# Antibody replacements against a MoaD/ThiS family protein

The target is a MoaD/ThiS family protein from Betaproteobacteria: MRRSPWRIAYTTKPADTAVPARHPSMAHIFFAASIQRHIATPEREVDARTLGEALEAVFAAQPRLRGYILDDQGALRKHLAVFVDGQPVRDRQHLSDALGENSRVYVIQALTGG

The starting antibody Fv, numbered sequentially along VH and along VL: VH: QVQLQESGPGLVKPSETLSLTCTVSGFSVSSSFLHWVRQAPGKGLEWLGVIYGNIYTDYNTPFTSRLTISVDTSKNQFSLKLSSVTAADTAVYYCARNDSTYLAHWGQGTLVTVSS VL: EIVLTQSPDFQSVTPKEKVTITCRASQSVGSYLHWYQQKPDQSPKLLIKHASTLMSGIPSRFSGSGSGTDFTLTINSLEAEDAATYYCQQGLSLTLTFGQGTKLEIK

Folding the sequences together gives this model.
């Protein structure tokens, strides 16, 4: 019996092979090392149209990460800096920032001392 | 228009600190990911580090003990200090702005020679 | 660390021929692989972002392909002005790496 912890995440999806008119919006979410010291956060490609959708896809794969990223109201925790394509996220409360093809999301713990 | 310009001494003595400044215009120094990249004569591009305002800094592993990148918002500049230099640190030094995951805007580069 | 290995290191090419340069990543970088051209005494110039997207103002004879670990830069019908050194760069994380470079000369 073989175990392959990485095999399923990157298998071919039916939509990728059969979509005639519209490519999926594959975004990539990167968590800085300061977050990774608390919980394993492998980099992940997700098919998502907003930041919120992308994060929910990551949380589905790693449920414990949610508490590190979101507060009880579902907003980004105050000490996180989150970037979409090099720009700071605009909607920290509802995570409505749009993601396009090849969007890159960085989740970084902001320096508190200033 | 987005512009970046490196400045600093062209000659540094071994064991001393190399200090460079990048002056940016057309955007705030604290509103973009900004990088230092160097190129030894006849060699390839070598990434040194990145900064975003006072929020985030990271360095290429071989340089973590010698390299400091910092920002001066009042002058719209960011800078590089590389301590304990040797001849191996002779290079053209570039500053560049990160647009998403690539570097579309570069300074012209400044040659720094490490020599006695 | 993500290592990018370009091939070849050097190539002497006749004008109007097709040139292919490869870049192999030590681990998957998805589509976050970018190509630069650098002429002597100049800063690098971004040619292609996200593996295959040509930057504005870059001639259509340049194209890029690949994803994951294997990437190709193609110059269809080489021009004399294309003599330069070409670099790939991964942007999967904020800690960037460059390939070692491929120098093209015109015969």
């Amino acid at each position: 019996m073989r175990r392959s912890p990485w095999r399923i995440a990157y298998t071919t999806k039916p939509a990728d092979t059969a979509v005639p008119a519209r490519h999926p919006s594959m975004a990539h979410i990167f968590f800085a090392a300061s977050i990774q010291r608390h919980i394993a956060t492998p980099e992940r490609e997700v098919d998502a149209r907003t930041l919120g959708e992308a994060l929910e896809a990551v949380f589905a794969a790693q449920p414990r990460l949610r508490g590190y990223i979101l507060d009880d109201q579902g907003a980004l925790r105050k000490h996180l800096a989150v970037f979409v394509d090099g720009q700071p996220v605009r909607d920290r409360q509802h995570l409505s920032d749009a993601l396009g093809e090849n969007s890159r999301v960085y989740v970084i713990q902001a320096l508190t001392g200033g | 228009q987005v512009q970046l310009q490196e400045s600093g001494p062209g000659l540094v003595k071994p064991s001393e600190t190399l200090s460079l400044t990048c002056t940016v215009s057309g955007f705030s120094v604290s509103s973009s990911f900004l990088h230092w990249v160097r190129q030894a004569p006849g060699k390839g591009l070598e990434w040194l580090g990145v900064i975003y305002g006072n929020i985030y800094t990271d360095y290429n592993t071989p340089f973590t003990s010698r390299l400091t990148i910092s920002v001066d918002t009042s002058k719209n500049q960011f800078s590089l200090k590389l301590s304990s230099v040797t001849a191996a640190d002779t290079a053209v030094y570039y500053c560049a702005r990160n647009d998403s995951t690539y570097l579309a805007h570069w300074g012209q580069g400044t040659l720094v020679t490490v020599s006695s | 660390e993500i290592v990018l290995t370009q091939s070849p290191d050097f190539q002497s090419v006749t004008p109007k021929e097709k040139v292919t340069i490869t870049c192999r990543a030590s681990q998957s970088v998805g589509s976050y692989l970018h190509w630069y051209q650098q002429k002597p005494d100049q800063s690098p110039k971004l040619l292609i972002k996200h593996a295959s997207t040509l930057m504005s103002g870059i001639p259509s004879r340049f194209s890029g392909s690949g994803s994951g670990t294997d990437f190709t830069l193609t110059i269809n019908s080489l021009e004399a002005e294309d003599a330069a050194t070409y670099y790939c760069q991964q942007g999967l994380s904020l800690t960037l790496t460059f390939g070692q470079g491929t120098k093209l000369e015109i015969k």

All structures and changes in binding described here are predicted, not measured.

## VL S93G

Is VL S93G deleterious to binding? No, it is predicted to be neutral. Ser93 in CDR-L3 rests against target Phe30, whereas glycine only grazes target Phe30, Arg104 and Tyr106. The serine's packing seems to add little, and the starting design remains the baseline.

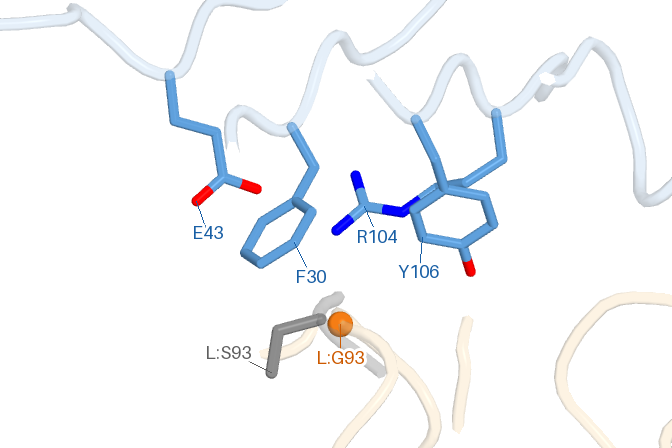
VL S93G, with the old side chain in gray, the new one in orange, and target Phe30, Glu43, Arg104 and Tyr106 in blue. Each close-up shows one of several predicted models, with close polar atoms joined by dashes; some don't hold up in repeat predictions, and the text doesn't count them.

## VL G30H

What does VL G30H do to the interaction? It tightens the modelled interaction. Gly30 in CDR-L1 scarcely reaches target Glu45, while histidine lies against target His28 and hydrogen-bonds to it. A polar ring probably helps by reaching surface that glycine leaves unused. His30 joins the baseline.

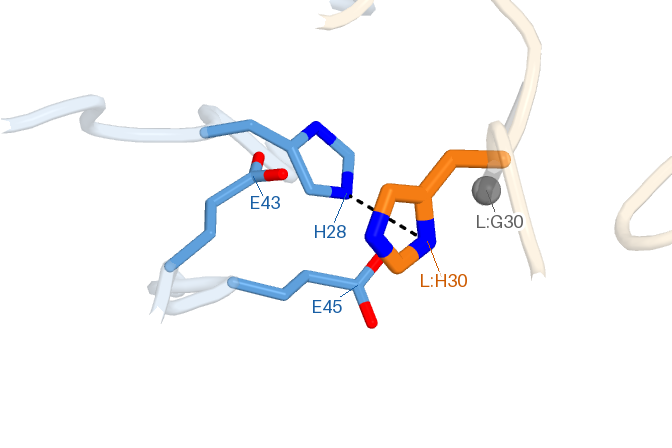
VL G30H with target His28, Glu43 and Glu45.

## VL S93G again

Is it correct that the VL S93G mutant outperforms this new baseline? No, predicted binding is on par. Packing against target Phe30 again gives way to glancing contacts, and Ser93 stays.

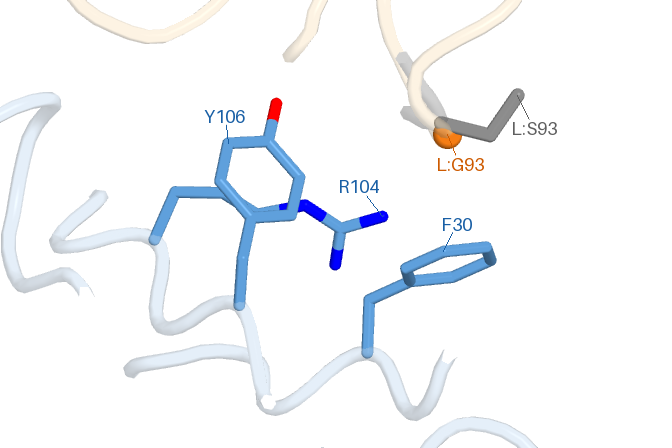
VL S93G with target Phe30, Arg104 and Tyr106.

## VL L94K

Does VL L94K harm binding? Yes, it is predicted to be highly deleterious. Leu94 in CDR-L3 sits against target Tyr106. The mutant cannot be placed reliably on the target, so its contacts are unknown, but a charged lysine plausibly suits this aromatic patch poorly. The baseline keeps leucine.

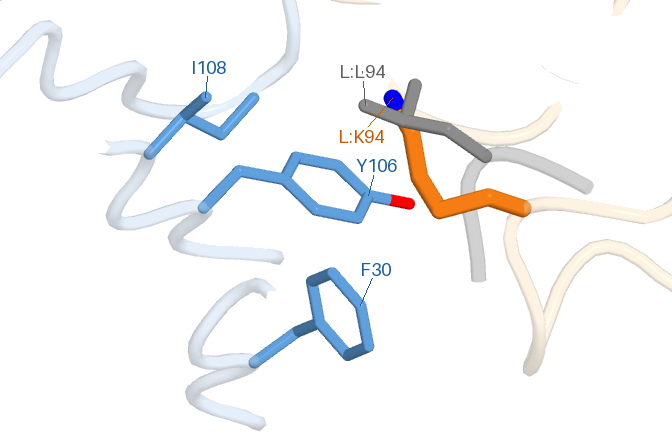
VL L94K with target Phe30, Tyr106 and Ile108.

## VH S100H

How does VH S100H affect the interaction? The computed interaction holds, with no notable change. Ser100 in CDR-H3 touches target Asp85. Histidine keeps that contact and adds hydrogen bonds to target Asp85 and the backbone of target Asn102. These bonds may only repay the cost of displacing water. Serine stays.

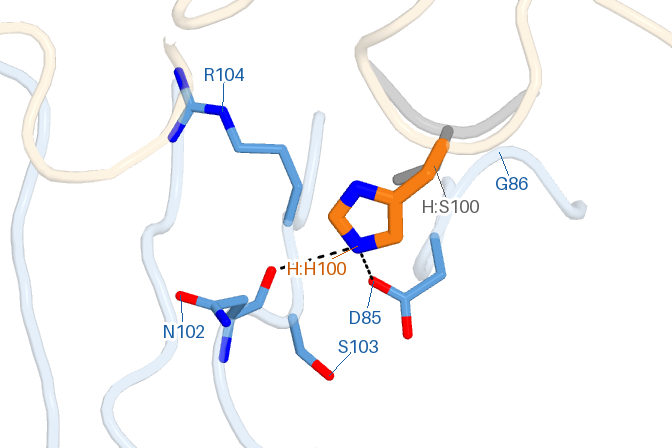
VH S100H with target Asp85, Gly86, Asn102, Ser103 and Arg104.

## VL S93T

Does the VL S93T mutant outperform the baseline? No, the two are expected to bind about equally. Threonine gives up serine's packing against target Phe30 and merely brushes that residue and target Arg104 and Tyr106. As with glycine, this suggests a position that tolerates small residues. The baseline is unchanged.

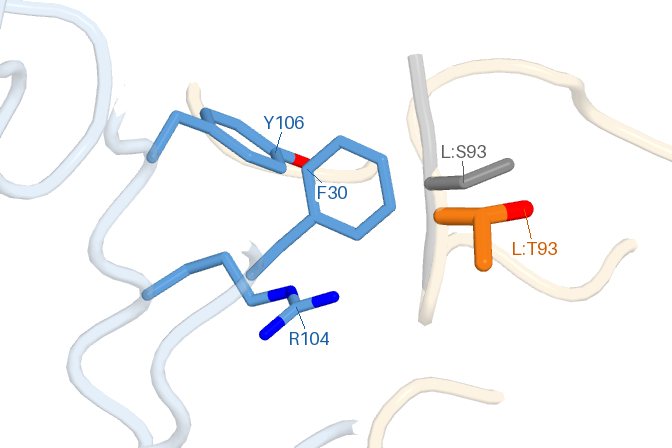
VL S93T with target Phe30, Arg104 and Tyr106.

## VH Y56L

Is VH Y56L deleterious to binding? Yes, the predicted loss is large. Tyr56 in CDR-H2 leans on target Ile108, and with leucine no dependable binding arrangement emerges. Hydrophobicity alone appears insufficient, and the ring's reach or flat face may matter. Tyrosine is retained.

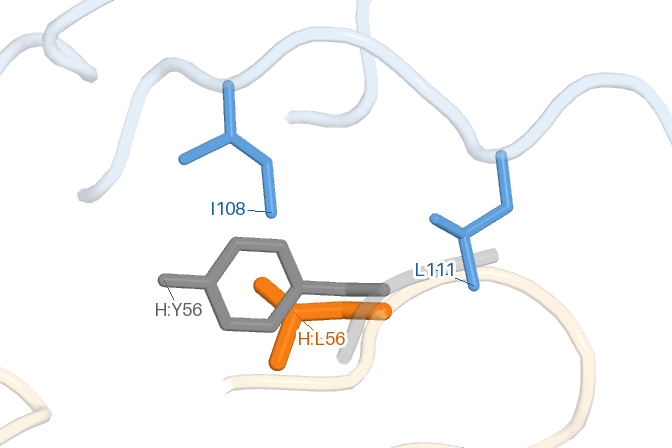
VH Y56L with target Ile108 and Leu111.

## VL H50D

What does VL H50D do to the interaction? It loosens the modelled interaction. His50 in CDR-L2 lies against target Asn102, while aspartate finds no lasting partner. The shorter, charged side chain probably cannot cover the same surface, and histidine stays.

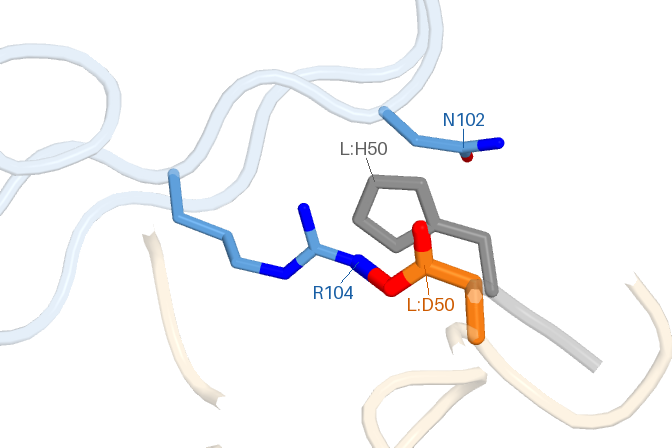
VL H50D with target Asn102 and Arg104.

## VL Y32S

Is it correct that the VL Y32S mutant outperforms the baseline? No, it underperforms in predicted binding. Tyr32 in CDR-L1 nestles among target His28, Asn102 and Arg104, hydrogen-bonding to target His28 and the backbone of target Asn102 and Ser103. Serine only skims target Arg104.

VH Ser100 also leaves target Asp85, and VL His30 loses its hydrogen bond to target His28, so the tyrosine may steady the wider interface. It remains in the baseline.

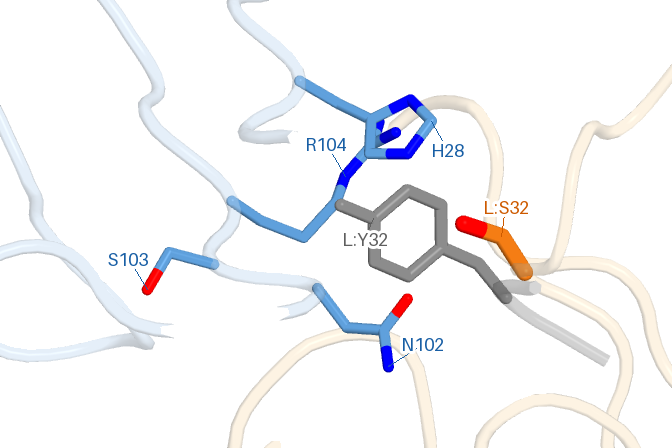
VL Y32S with target His28, Asn102, Ser103 and Arg104.

## VL Y32W

Does VL Y32W harm binding? Yes, it is computed to be deleterious. Tryptophan preserves the packing against target His28, Asn102 and Arg104, along with the bond to the target Asn102 backbone. Like serine, however, it lacks the hydrogen bonds to target His28 and Ser103. The site seems to need tyrosine's shape and hydroxyl beyond mere aromatic bulk, and Tyr32 stays.

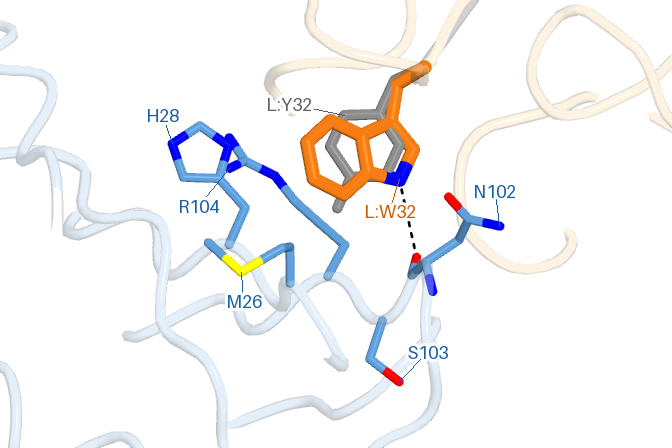
VL Y32W, with the old binder laid onto the new pose, beside target Met26, His28, Asn102, Ser103 and Arg104.

## VH F33G

How does VH F33G affect the interaction? It greatly loosens the predicted interaction. Phe33 in CDR-H1 presses against target Phe83 and Ile108, whereas glycine holds no stable contact and the antibody shifts.

VH Tyr52 picks up target Gly86 and Pro88, but VH Ile55, Ser100 and Thr101 part from target Ala110, Asp85 and Arg104, respectively. The phenylalanine probably anchors the antibody on this hydrophobic patch, and the baseline keeps it.

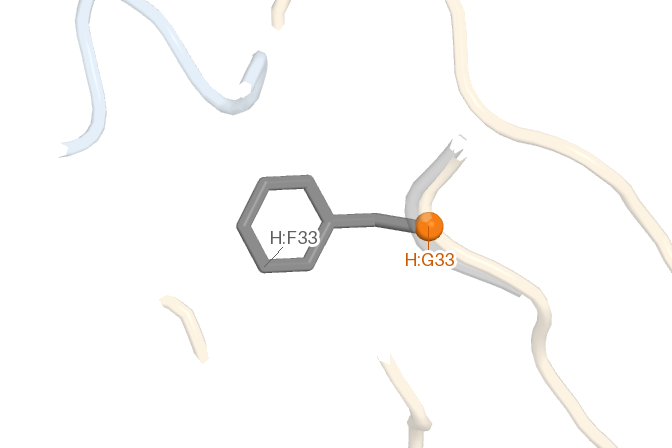
VH F33G, with the old binder laid onto the new pose and no target residue close enough to draw.

## VL G91D

Does the VL G91D mutant outperform the baseline? Yes, it is predicted to bind better. Gly91 in CDR-L3 hydrogen-bonds through its backbone to target Tyr106. Aspartate instead makes a backbone hydrogen bond to target Arg104 and adds a salt bridge with it.

Engaging the arginine apparently outweighs two losses: the contact of VH Ser100 with target Asp85, and the hydrogen bond from VL His30 to target His28. Asp91 is carried forward.

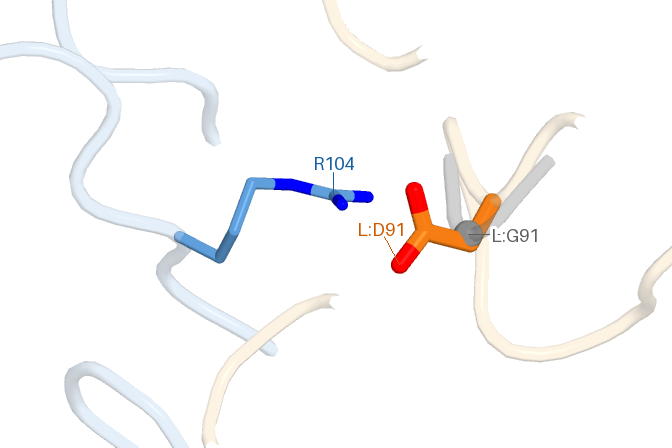
VL G91D with target Arg104.

## VH T101I

Is VH T101I deleterious to binding? No, its computed effect is neutral. Thr101 in CDR-H3 rests on target Arg104. Isoleucine does too, adding a backbone hydrogen bond to it and a contact with target Asp85. The contacts do not explain why nothing is gained. Threonine stays.

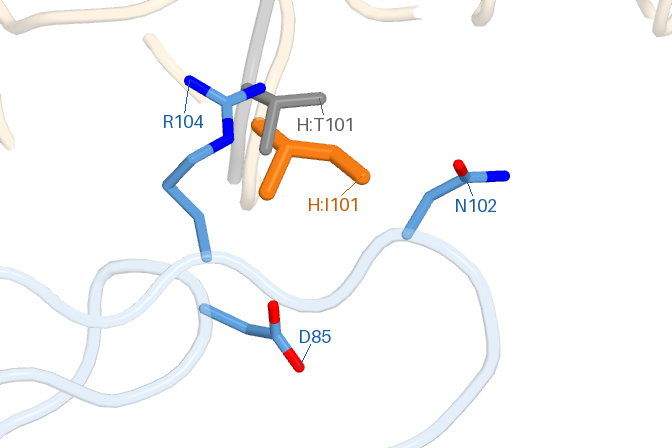
VH T101I with target Asp85, Asn102 and Arg104.

## VH N98Q

What does VH N98Q do to the interaction? It is expected to tighten it. Asn98 in CDR-H3 has no consistent target contact, while glutamine hydrogen-bonds to target Tyr106, probably because its extra methylene supplies the reach.

VH Ser100 regains target Asp85 and VL Leu94 adds packing against target Phe30, although the salt bridge between VL Asp91 and target Arg104 disappears. Gln98 enters the baseline.

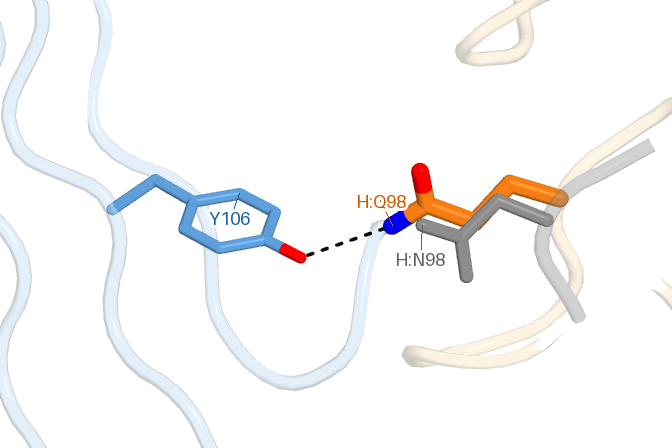
VH N98Q with target Tyr106.

## VH Q98W

Is it correct that the VH Q98W mutant outperforms the baseline? No, its modelled binding is weaker. Tryptophan trades the hydrogen bond to target Tyr106 for packing against target Gly86, Arg104 and Tyr106, and the VL Asp91 salt bridge returns.

Meanwhile, VH Phe33 loses target Tyr106 and Ile108, and VH Ile55 loses target Ala110. The bulky ring may pry these hydrophobic contacts apart. Glutamine is retained.

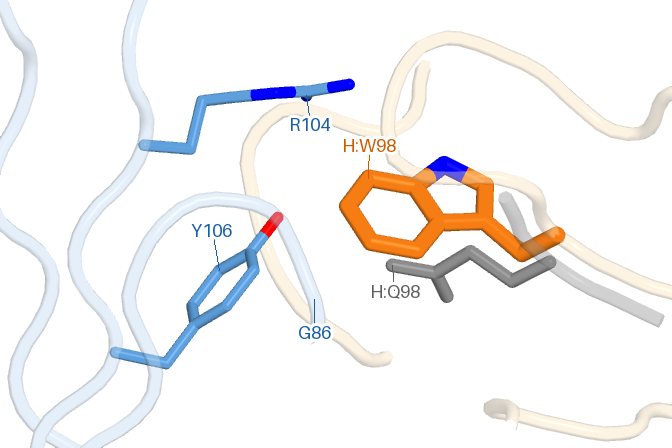
VH Q98W with target Gly86, Arg104 and Tyr106.

## VH Y52A

Does VH Y52A harm binding? Yes, predicted binding falls sharply. Tyr52 in CDR-H2 lies against target Phe83, whereas alanine only grazes target Ile108, and VL Tyr32 loses its bond to the target Asn102 backbone. New contacts from VH Ser31 to target Pro88 and VH Tyr56 to target Ala32 seem unable to replace the aromatic pairing. Tyrosine stays.

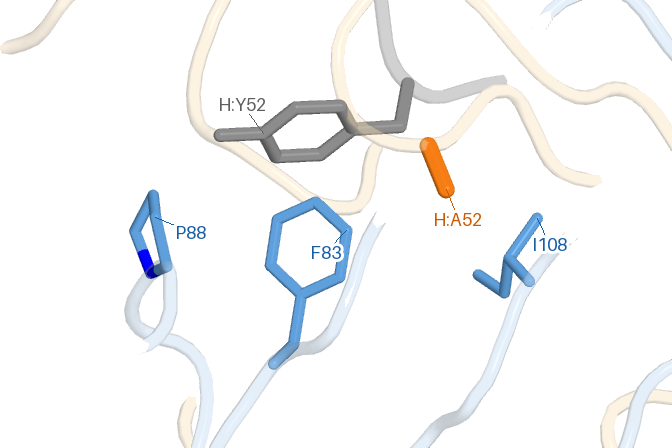
VH Y52A with target Phe83, Pro88 and Ile108.

## The resulting design

The best design carries VL G30H, VL G91D and VH N98Q. It is predicted to bind far better than the start, with a confidently modelled interface.

Its sequences are: VH: QVQLQESGPGLVKPSETLSLTCTVSGFSVSSSFLHWVRQAPGKGLEWLGVIYGNIYTDYNTPFTSRLTISVDTSKNQFSLKLSSVTAADTAVYYCARQDSTYLAHWGQGTLVTVSS VL: EIVLTQSPDFQSVTPKEKVTITCRASQSVHSYLHWYQQKPDQSPKLLIKHASTLMSGIPSRFSGSGSGTDFTLTINSLEAEDAATYYCQQDLSLTLTFGQGTKLEIK

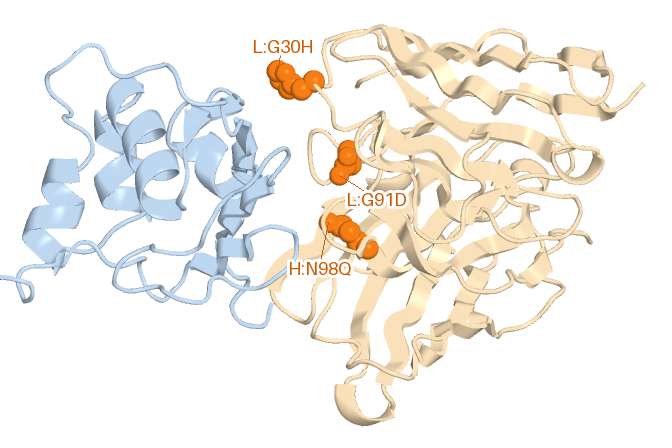
The whole final complex, with the target in pale blue, the antibody in pale orange, and side chains that differ from the start as orange spheres.

## What does this target want from a binder?

The predictions favor aromatic and hydrophobic side chains over the target's strands. VH Phe33, Tyr52 and Tyr56 together cover target Phe83, Tyr106 and Ile108, while VL Leu94 meets target Phe30 and Tyr106. Around target Asn102, they favor rings with polar groups: tyrosine at VL 32 and histidine at VL 50.

The predicted gains come from polar residues long enough to reach a partner. VH Gln98 bonds to target Tyr106, VL His30 ends up bonding to target Glu45 rather than target His28, and VL Asp91 engages target Arg104, finally through its backbone alone.

Small residues appear interchangeable at VL 93, and the extra contacts tried at VH 100 and 101 bring no computed benefit. The predictions disfavor removing the VH aromatic rings, placing lysine at VL 94 or aspartate at VL 50, and enlarging VL 32 or VH 98 to tryptophan.